Mutations in a nanobody designed against a bacterial phosphoesterase

Target, a bacterial phosphoesterase: MKIGVMSDTHLAHVSDELKTIVEEVFRDTDLILHAGDIVSGRVLSYLESAGVIAVCGNMDYPDVSETLPLKRTLTAGDFKIGLTHGYGSPHGLAQRLRPAFGQIDCLIFGHSHQAMNRQEGSTLYFNPGTALGSVRGRGHSVGLLRLTDRIQGEIIELRSE

Starting nanobody (VHH), numbered sequentially like the target: QVQLVETGGGSVQAGDSLTLSCAASERRIFRYVIGWYRQVPGKEREPVAALIPFEDKTNYADSVEGRFTISRDNAKNTMYLRMSSLKPEDTAVYYCAARLASRSSDEFDYWGQGTQVTVSS

This is the structural model for those sequences.
């Protein structure tokens, strides 16, 4: 099983770049997850029609934050996956989020705009980074999870410029 | 473009059990909310049971709770409705239905052809 993961898209409108991620980069994925900060309800509507499962983030407009949960625990194959956006300082963010979940094999989060792919004990801590950013000089990335006898993460850089 | 095919309908006596099956053409049926509906002639279809994927959550109509169980076999792309303690008022055409779990709308996009269940007193 392959899971596409993105976060922090920060779009008022559906862009060609977002469509490329969903329809081409994640073409061969079985599921797509979004870790929040979608921003607008029209972008959420597009993602929902494409089968994207999401949580809300701190920058989401009310029409998004009122329709999406703050966190999810997902069962995918034999694995449990926690999905949340995050809050507060980037320092210790993953460890601050962990207690909100029971037993999980992977914790997916966003908020910091910093990619992470770190196995700690039995849990993979995974942040896909910022899929579409307005921050000058910061790279764009998404994630891929491969579920076999374990969960393996990969960060995919979208642009070198 | 999910195709759904119901099987397992038939005639039984009150108190009996019956299991309905719904085979799906989509290999990724785990991405869908799966529902069972029933319809008595001349009335609107009513919800019976739903399975919410990824959350291990099931919903039942009050009239069937404790008697009916919805389940899924992902390897076979097949859904089930196990009906126990059947009553004459359970007599209806039963439909399976599917919609993407990501959508906020409760409207189902894909429907099977239906299977008749008849419960004699």
């Amino acid at each position: 099983m392959k899971i596409g993961v993105m976060s922090d898209t920060h779009l008022a409108h559906v862009s060609d770049e977002l469509k490329t991620i969903v329809e081409e980069v994640f073409r061969d994925t079985d599921l797509i997850l979004h870790a929040g900060d979608i921003v607008s309800g029209r972008v959420l509507s597009y993602l929902e029609s494409a089968g994207v499962i999401a949580v809300c983030g701190n920058m989401d407009y009310p029409d998004v934050s009122e329709t999406l949960p703050l966190k999810r625990t997902l069962t995918a194959g034999d694995f449990k996956i926690g999905l949340t956006h995050g809050y507060g300082s980037p320092h210790g963010l993953a460890q601050r989020l962990r207690p909100a979940f029971g037993q999980i094999d992977c914790l997916i989060f966003g908020h910091s705009h910093q990619a992470m792919n770190r196995q700690e004990g039995s849990t993979l801590y995974f942040n896909p980074g910022t899929a579409l950013g307005s921050v000058r000089g910061r790279g764009h990335s998404v994630g891929l999870l491969r579920l076999t006898d374990r969960i393996q993460g990969e960060i995919i850089e979208l642009r070198s410029e | 473009q999910v195709q759904l095919v119901e099987t397992g309908g038939g005639s039984v006596q009150a108190g009996d059990s019956l299991t309905l099956s719904c085979a799906a053409s989509e290999r990724r049926i785990f991405r869908y909310v799966i529902g069972w509906y029933r319809q008595v002639p001349g009335k609107e279809r009513e919800p019976v049971a739903a399975l919410i994927p990824f959350e291990d959550k099931t919903n039942y109509a009050d009239s069937v709770e404790g008697r009916f169980t919805i389940s899924r076999d992902n390897a076979k792309n097949t859904m089930y409705l196990r009906m126990s303690s059947l009553k004459p008022e359970d007599t209806a055409v039963y439909y399976c239905a599917a919609r993407l779990a990501s959508r906020s709308s409760d409207e189902f996009d894909y429907w099977g052809q239906g299977t008749q269940v008849t419960v004699s007193s």

All structures and outcomes described here are computed predictions, and none was tested experimentally.

1. P53V/S104R was introduced into the starting nanobody, where Pro53 in CDR2 had no steady target contact and Ser104 in CDR3 grazed target Glu48. The design ranked better and became the baseline. Val53 brushed target Thr75, while Arg104 formed a salt bridge with Glu48 and lay against Thr67. Binder Arg31 and Phe54 gained contacts, and Asp56 lost its polar ones. Pairing a long cationic side chain with the helical glutamate plausibly helped, although neither mutation was tested alone.

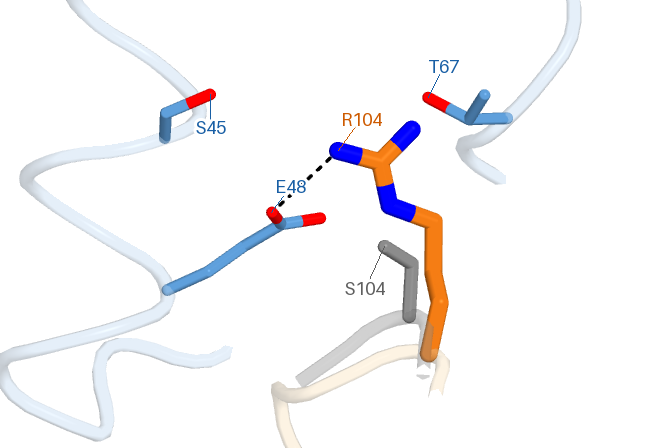
S104R near target Ser45, Glu48 and Thr67, with the old side chain gray, the new one orange and target residues blue. In every panel, a dashed line is a polar contact in that particular model; the text counts only contacts that most of the models share.

2. F30L replaced a CDR1 phenylalanine that rested against target Met1. Predicted binding was improved, and the mutation was kept. Leu30 touched the same methionine, so the contacts did not explain the gain.

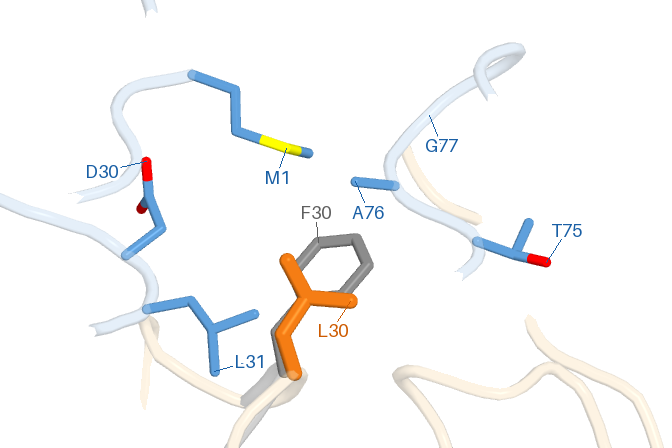
F30L near target Met1, Leu31 and Ala76.

3. R27K/F54Y altered Arg27 in CDR1, which formed a salt bridge with target Asp30, and Phe54 in CDR2, which lay against target Ile53, Arg72 and Leu74 and made a backbone-to-backbone hydrogen bond with Thr75. The design ranked worse and was dropped. Lys27 only grazed Asp30. Tyr54 hydrogen-bonded to target Arg72, whose salt bridge with binder Glu55 disappeared. The added hydroxyl may have competed for that arginine.

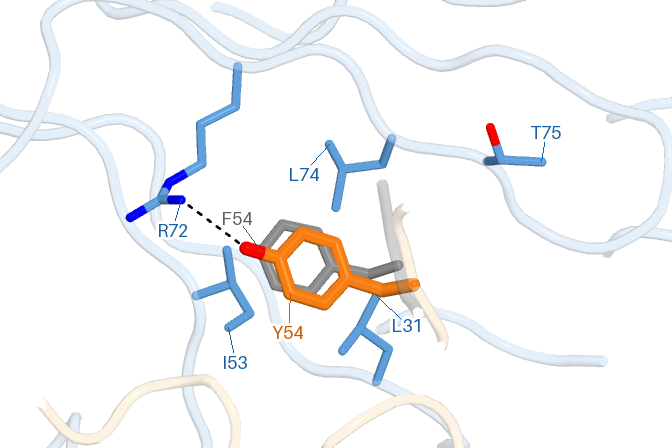
F54Y near target Ile53, Arg72 and Leu74.

4. R27Y/L100F replaced Arg27, the partner of target Asp30, and Leu100 in CDR3, which sat against target Gly51. Computed binding went down, and the baseline was retained. Tyr27 made little contact with Asp30, while Phe100 spread across target Ser49, Ala50 and Gly51. The ring may have suited this helix end poorly despite its wider contact, but the lost salt bridge could also have contributed.

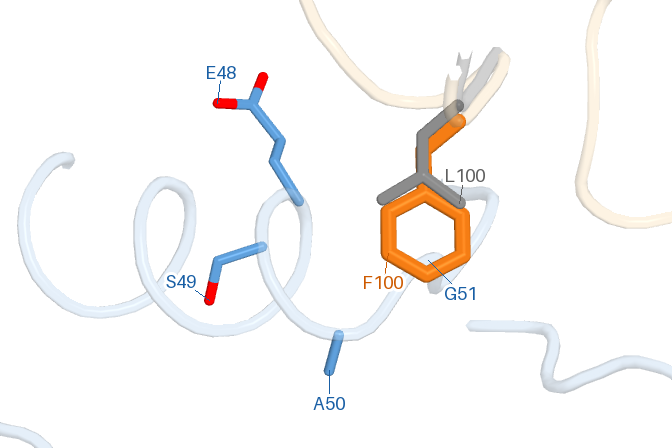
L100F near target Ser49, Ala50 and Gly51.

5. L30Y put an aromatic ring in place of the leucine touching target Met1. Predicted binding was essentially unchanged, and Leu30 was kept. Tyr30 contacted target Met1 and Ala76 and hydrogen-bonded to the Gly77 backbone, while binder Arg27 lost its salt bridge. These gains and losses may have offset each other.

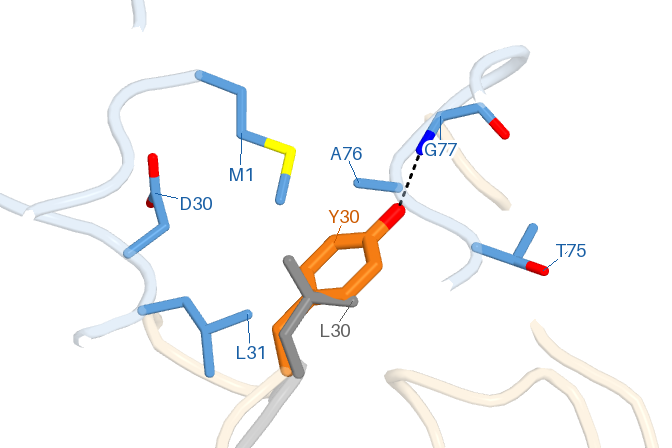
L30Y near target Met1, Ala76 and Gly77.

6. E55L/S102L removed two polar side chains. Glu55 in CDR2 formed the salt bridge with target Arg72, and Ser102 in CDR3 hydrogen-bonded to the target Glu48 backbone while nestling against Glu48 and Gly51. The design ranked far worse and was discarded. Leu55 skimmed target Thr73 and Thr75, Leu102 lay against Ile53 and Arg72, and binder Arg31 lost its hydrogen bonds to the Thr29 and Asp30 backbone. Leucine could supply neither original polar interaction, which probably unsettled the interface.

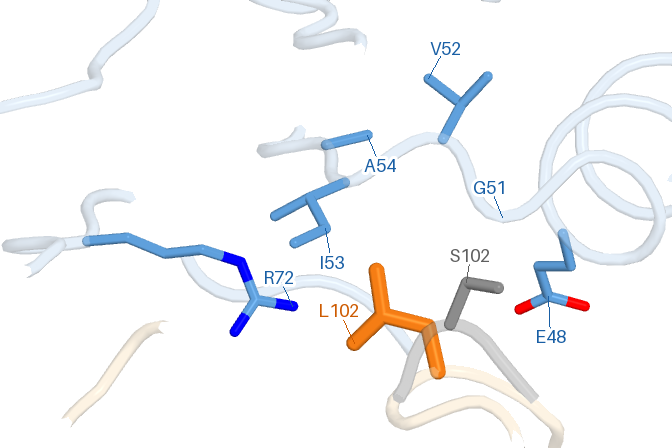
S102L near target Glu48, Gly51, Ile53 and Arg72.

7. R31K/V53R changed Arg31 in CDR1, which hydrogen-bonded to the backbone of target Thr29, Asp30 and Ala50 and leaned on Leu31, together with Val53, which brushed target Thr75. The nanobody was predicted to bind more weakly, and neither mutation was kept. Lys31 made only glancing contacts, and Arg53 gained nothing at Thr75. Either the lost hydrogen bonds or the bulky charge at position 53 could have been responsible.

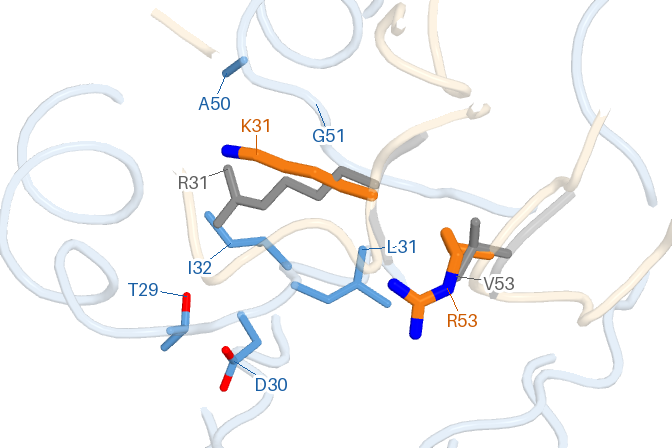
R31K/V53R, with target Thr29, Asp30, Leu31 and Ala50 among the residues drawn.

8. R28K/F54M replaced Arg28 in CDR1, which rested on target Asp30, and Phe54, which covered target Ile53, Arg72 and Leu74. Predicted binding was reduced, so the baseline stood. Lys28 hydrogen-bonded to the backbone of target Arg27, while the binder's own Arg27 lost its salt bridge. Met54 kept the backbone bond to target Thr75 but no longer lay against Arg72. A flexible chain may have covered these strands less well than a flat ring.

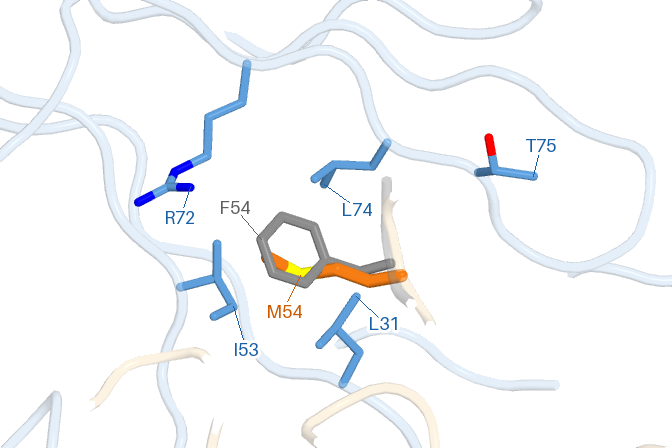
F54M near target Ile53, Arg72, Leu74 and Thr75.

9. F54L/E55D changed both binder residues that engaged target Arg72, one through packing and the other through a salt bridge. Computed binding went down sharply, and the design was dropped. Leu54 contacted target Leu31, Leu74 and Ala76, while Asp55 grazed Thr73 to Thr75. Neither held Arg72. Aspartate preserved the charge but was probably too short to make the same ion pair.

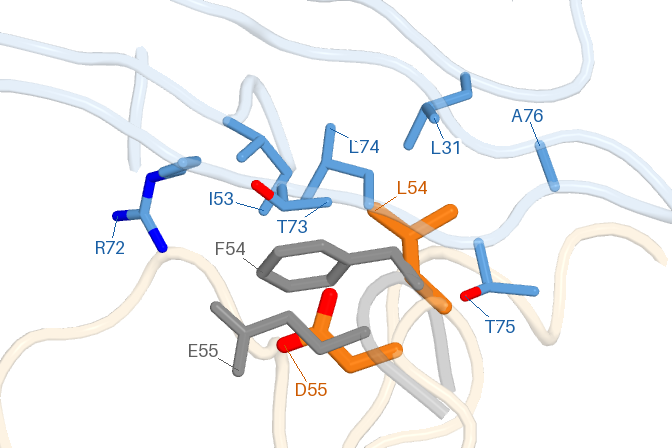
F54L/E55D near target Leu31, Arg72, Leu74 and Thr75.

10. F54L was then made alone, removing the ring from target Ile53, Arg72 and Leu74 while leaving binder Glu55 in place. The mutation was predicted to be harmful and was not kept. Leu54 touched target Leu31, Ile53 and Leu74 and retained the Thr75 backbone bond, but missed Arg72, suggesting that hydrophobicity alone was insufficient. The loss was smaller than in design 9, which implicated E55D in the additional decline there.

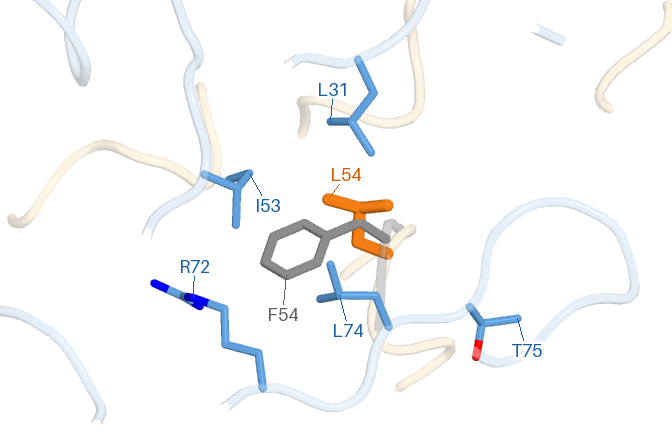
F54L near target Leu31, Ile53, Arg72 and Leu74.

11. R27I/D56Y removed the charges of Arg27, paired with target Asp30, and Asp56 in CDR2, which lay against target Thr75. Together the mutations were predicted to be harmless, but they brought no gain and were not adopted. Ile27 had no steady target contact, and Tyr56 stayed against Thr75. Binder Arg28 took over the salt bridge to Asp30, which may have compensated for the loss of Arg27.

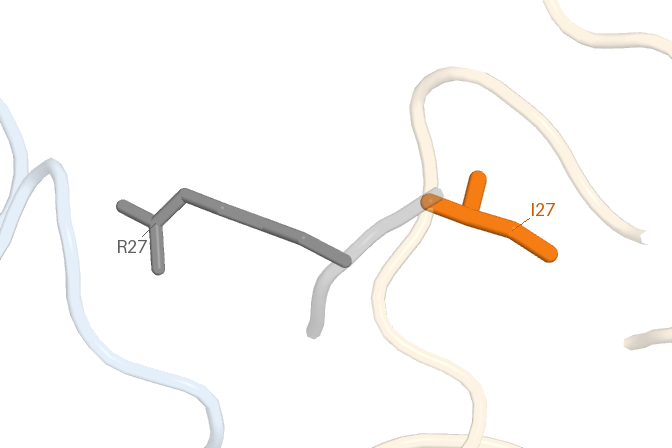
R27I, with the old binder laid onto the new pose and no target residue near enough to draw.

12. R31K, now on its own, replaced the arginine bonded to the backbone of target Thr29, Asp30 and Ala50. The design ranked about the same, and Arg31 was retained. Lys31 only skimmed target Asp30, Leu31 and Gly51, so those hydrogen bonds appeared dispensable, at least when the positive charge remained. This pointed to V53R as the likely source of the loss in design 7.

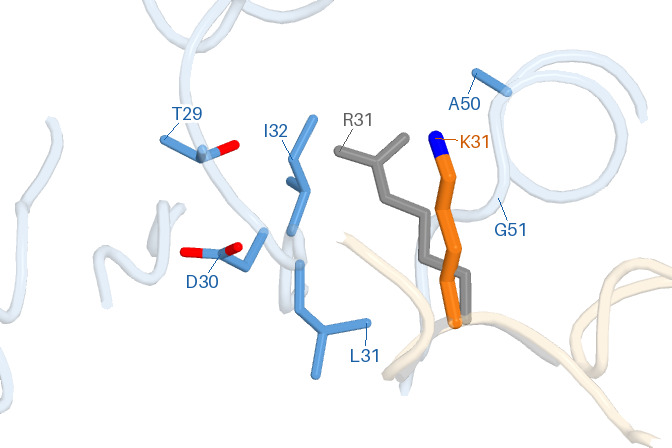
R31K near target Thr29, Asp30, Leu31 and Ala50.

13. S102G removed the side chain of the serine that touched target Glu48 and Gly51 and hydrogen-bonded to the Glu48 backbone. The design was predicted to bind more weakly and was set aside. Gly102 made only faint contact with target Glu48, Val52 and Ile53. The missing hydroxyl, perhaps together with a more flexible CDR3, probably accounted for the loss.

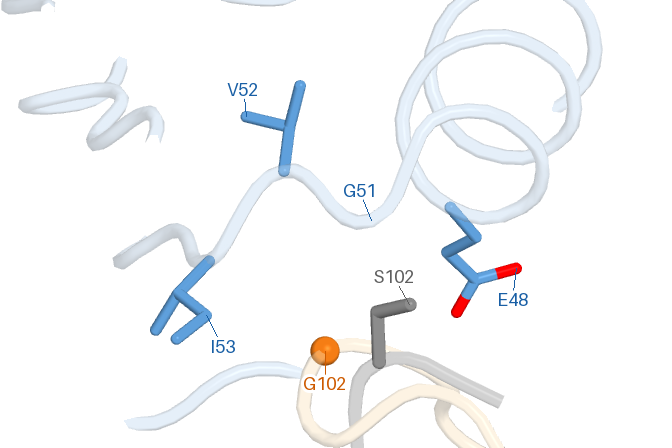
S102G near target Glu48, Gly51, Val52 and Ile53.

14. A101G/S102R altered neighboring CDR3 residues: Ala101, which grazed target Ile53, and Ser102, bonded to the target Glu48 backbone. The design ranked far worse and was discarded. The nanobody could not be placed reliably on the target, so no new contacts could be assigned. Arginine may have been too large for the serine's site, and glycine may have loosened the loop.

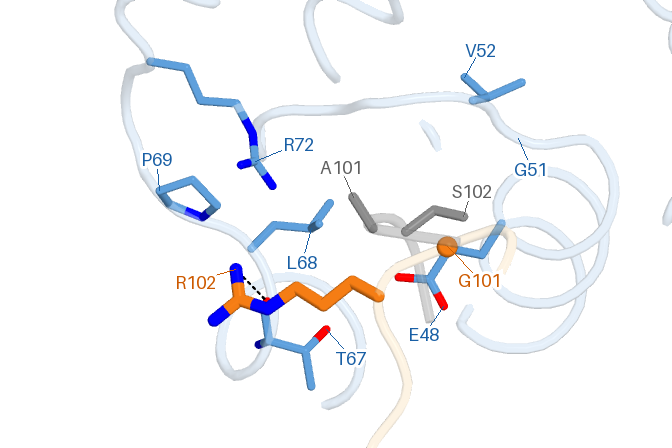
A101G/S102R, with target Glu48, Gly51, Val52 and Arg72 among the residues drawn.

15. L30M/I52T changed Leu30, which touched target Met1, and Ile52 in CDR2, which had no steady target contact. Computed binding went up, and this design became the baseline. Met30 reached target Leu31 and Ala76 as well as Met1, and binder Arg31 gained contact with Asp30. Thr52 remained without a steady partner. The unbranched methionine may have fitted this hydrophobic patch more fully, although an indirect effect of Thr52 could not be excluded.

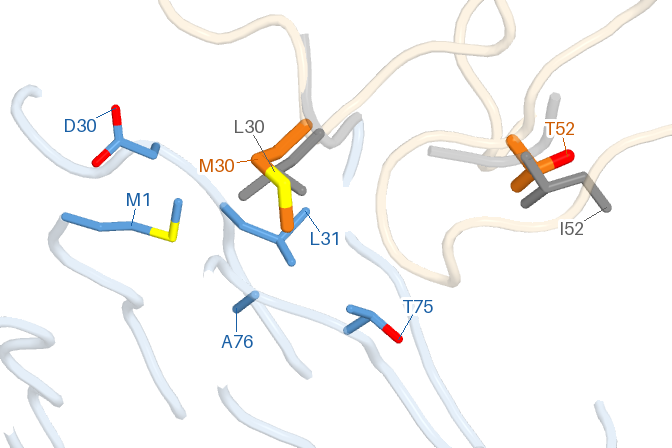
L30M/I52T, shown with target Met1, Leu31 and Ala76.

16. V53A shortened the CDR2 valine that only brushed target Thr75. Predicted binding was greatly reduced, and Val53 was kept. Ala53 had no steady target contact, binder Met30 lost target Ala76, and binder Arg31 no longer lay against Asp30 or Leu31. These changes in CDR1 suggested that valine mainly supported the arrangement of the binding loops.

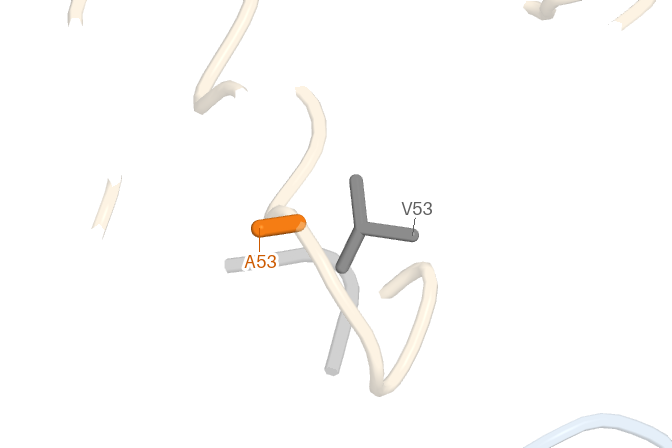
V53A, with no target residue near enough to draw.

17. M30F/F54V replaced Met30, which spanned target Met1, Leu31 and Ala76, and Phe54, which covered target Ile53, Arg72 and Leu74. The design ranked far worse and was not adopted. Phe30 touched only Met1. Val54 kept the backbone bond and contacted target Leu31 and Leu74 but lost Ile53 and Arg72, and binder Arg31 lost packing as well. Poorer coverage at both hydrophobic sites was a likely cause, consistent with designs 2 and 10.

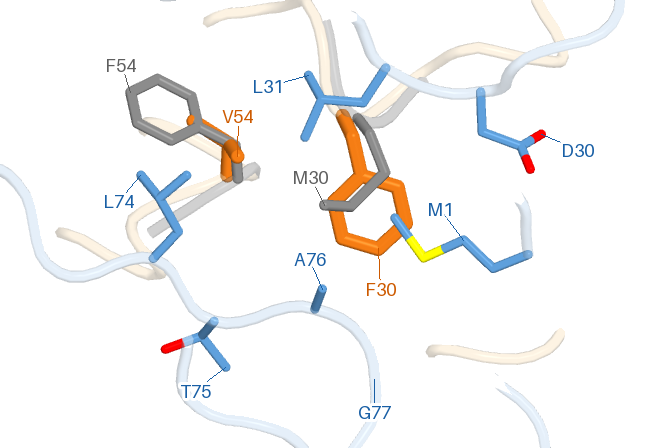
M30F/F54V near target Met1, Leu31, Leu74 and Ala76.

18. L100I exchanged the CDR3 leucine resting on target Gly51 for its isomer. Computed binding went down steeply, and Leu100 was retained. Ile100 only skimmed target Glu48, Ser49 and Gly51, and binder Arg31 lost its packing against Asp30. Branching nearer the backbone may have prevented a close fit, suggesting that shape mattered more here than hydrophobicity.

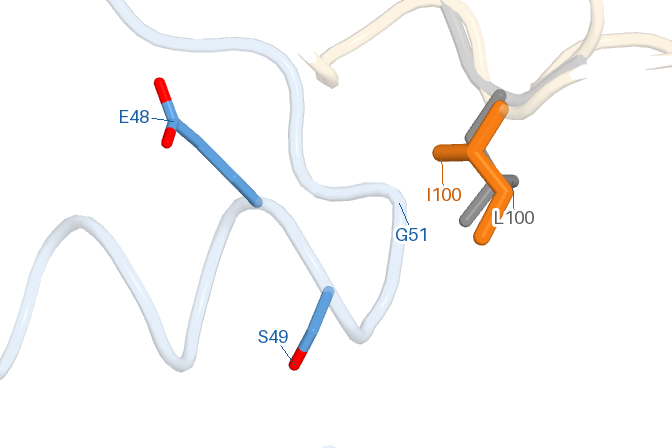
L100I near target Glu48, Ser49 and Gly51.

Design 15 was the best overall. It carried L30M/I52T on top of the earlier retained mutations, differing from the start by F30M/I52T/P53V/S104R, and ranked far better than the starting nanobody, with a confidently predicted interface.

Final sequence: QVQLVETGGGSVQAGDSLTLSCAASERRIMRYVIGWYRQVPGKEREPVAALTVFEDKTNYADSVEGRFTISRDNAKNTMYLRMSSLKPEDTAVYYCAARLASRRSDEFDYWGQGTQVTVSS

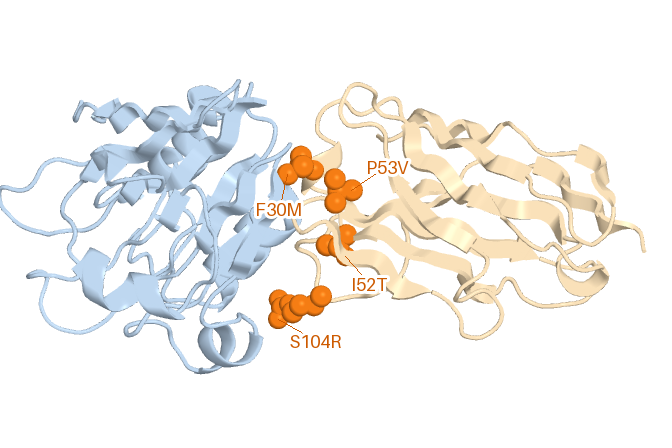
The final complex, with the target pale blue, the binder pale orange and side chains that differ from the start as orange spheres.

The predictions favored a binder that engaged this target through all three CDRs. In CDR2, they favored Phe54 across target Ile53, Arg72 and Leu74, with its backbone bonded to Thr75, and an acid as long as Glu55 beside Arg72. Valine was preferred at position 53 despite making little direct contact. In CDR1, the best design placed a flexible hydrophobic Met30 against target Met1, Leu31 and Ala76, and Arg31 against the Thr29 and Asp30 backbone, although lysine served about as well at position 31. In CDR3, the predictions favored Leu100 against target Gly51, a small hydroxyl-bearing Ser102 at the Glu48 backbone, and cationic Arg104 paired with the Glu48 side chain.

The predictions disfavored replacing Phe54, putting alanine or arginine at position 53, shortening Glu55, removing the Ser102 hydroxyl and exchanging Leu100 for isoleucine. Bulky residues at positions 100 and 102 also appeared only in designs that ranked worse, though always alongside another mutation. Binder positions 27 and 56 appeared more tolerant, at least when changed together.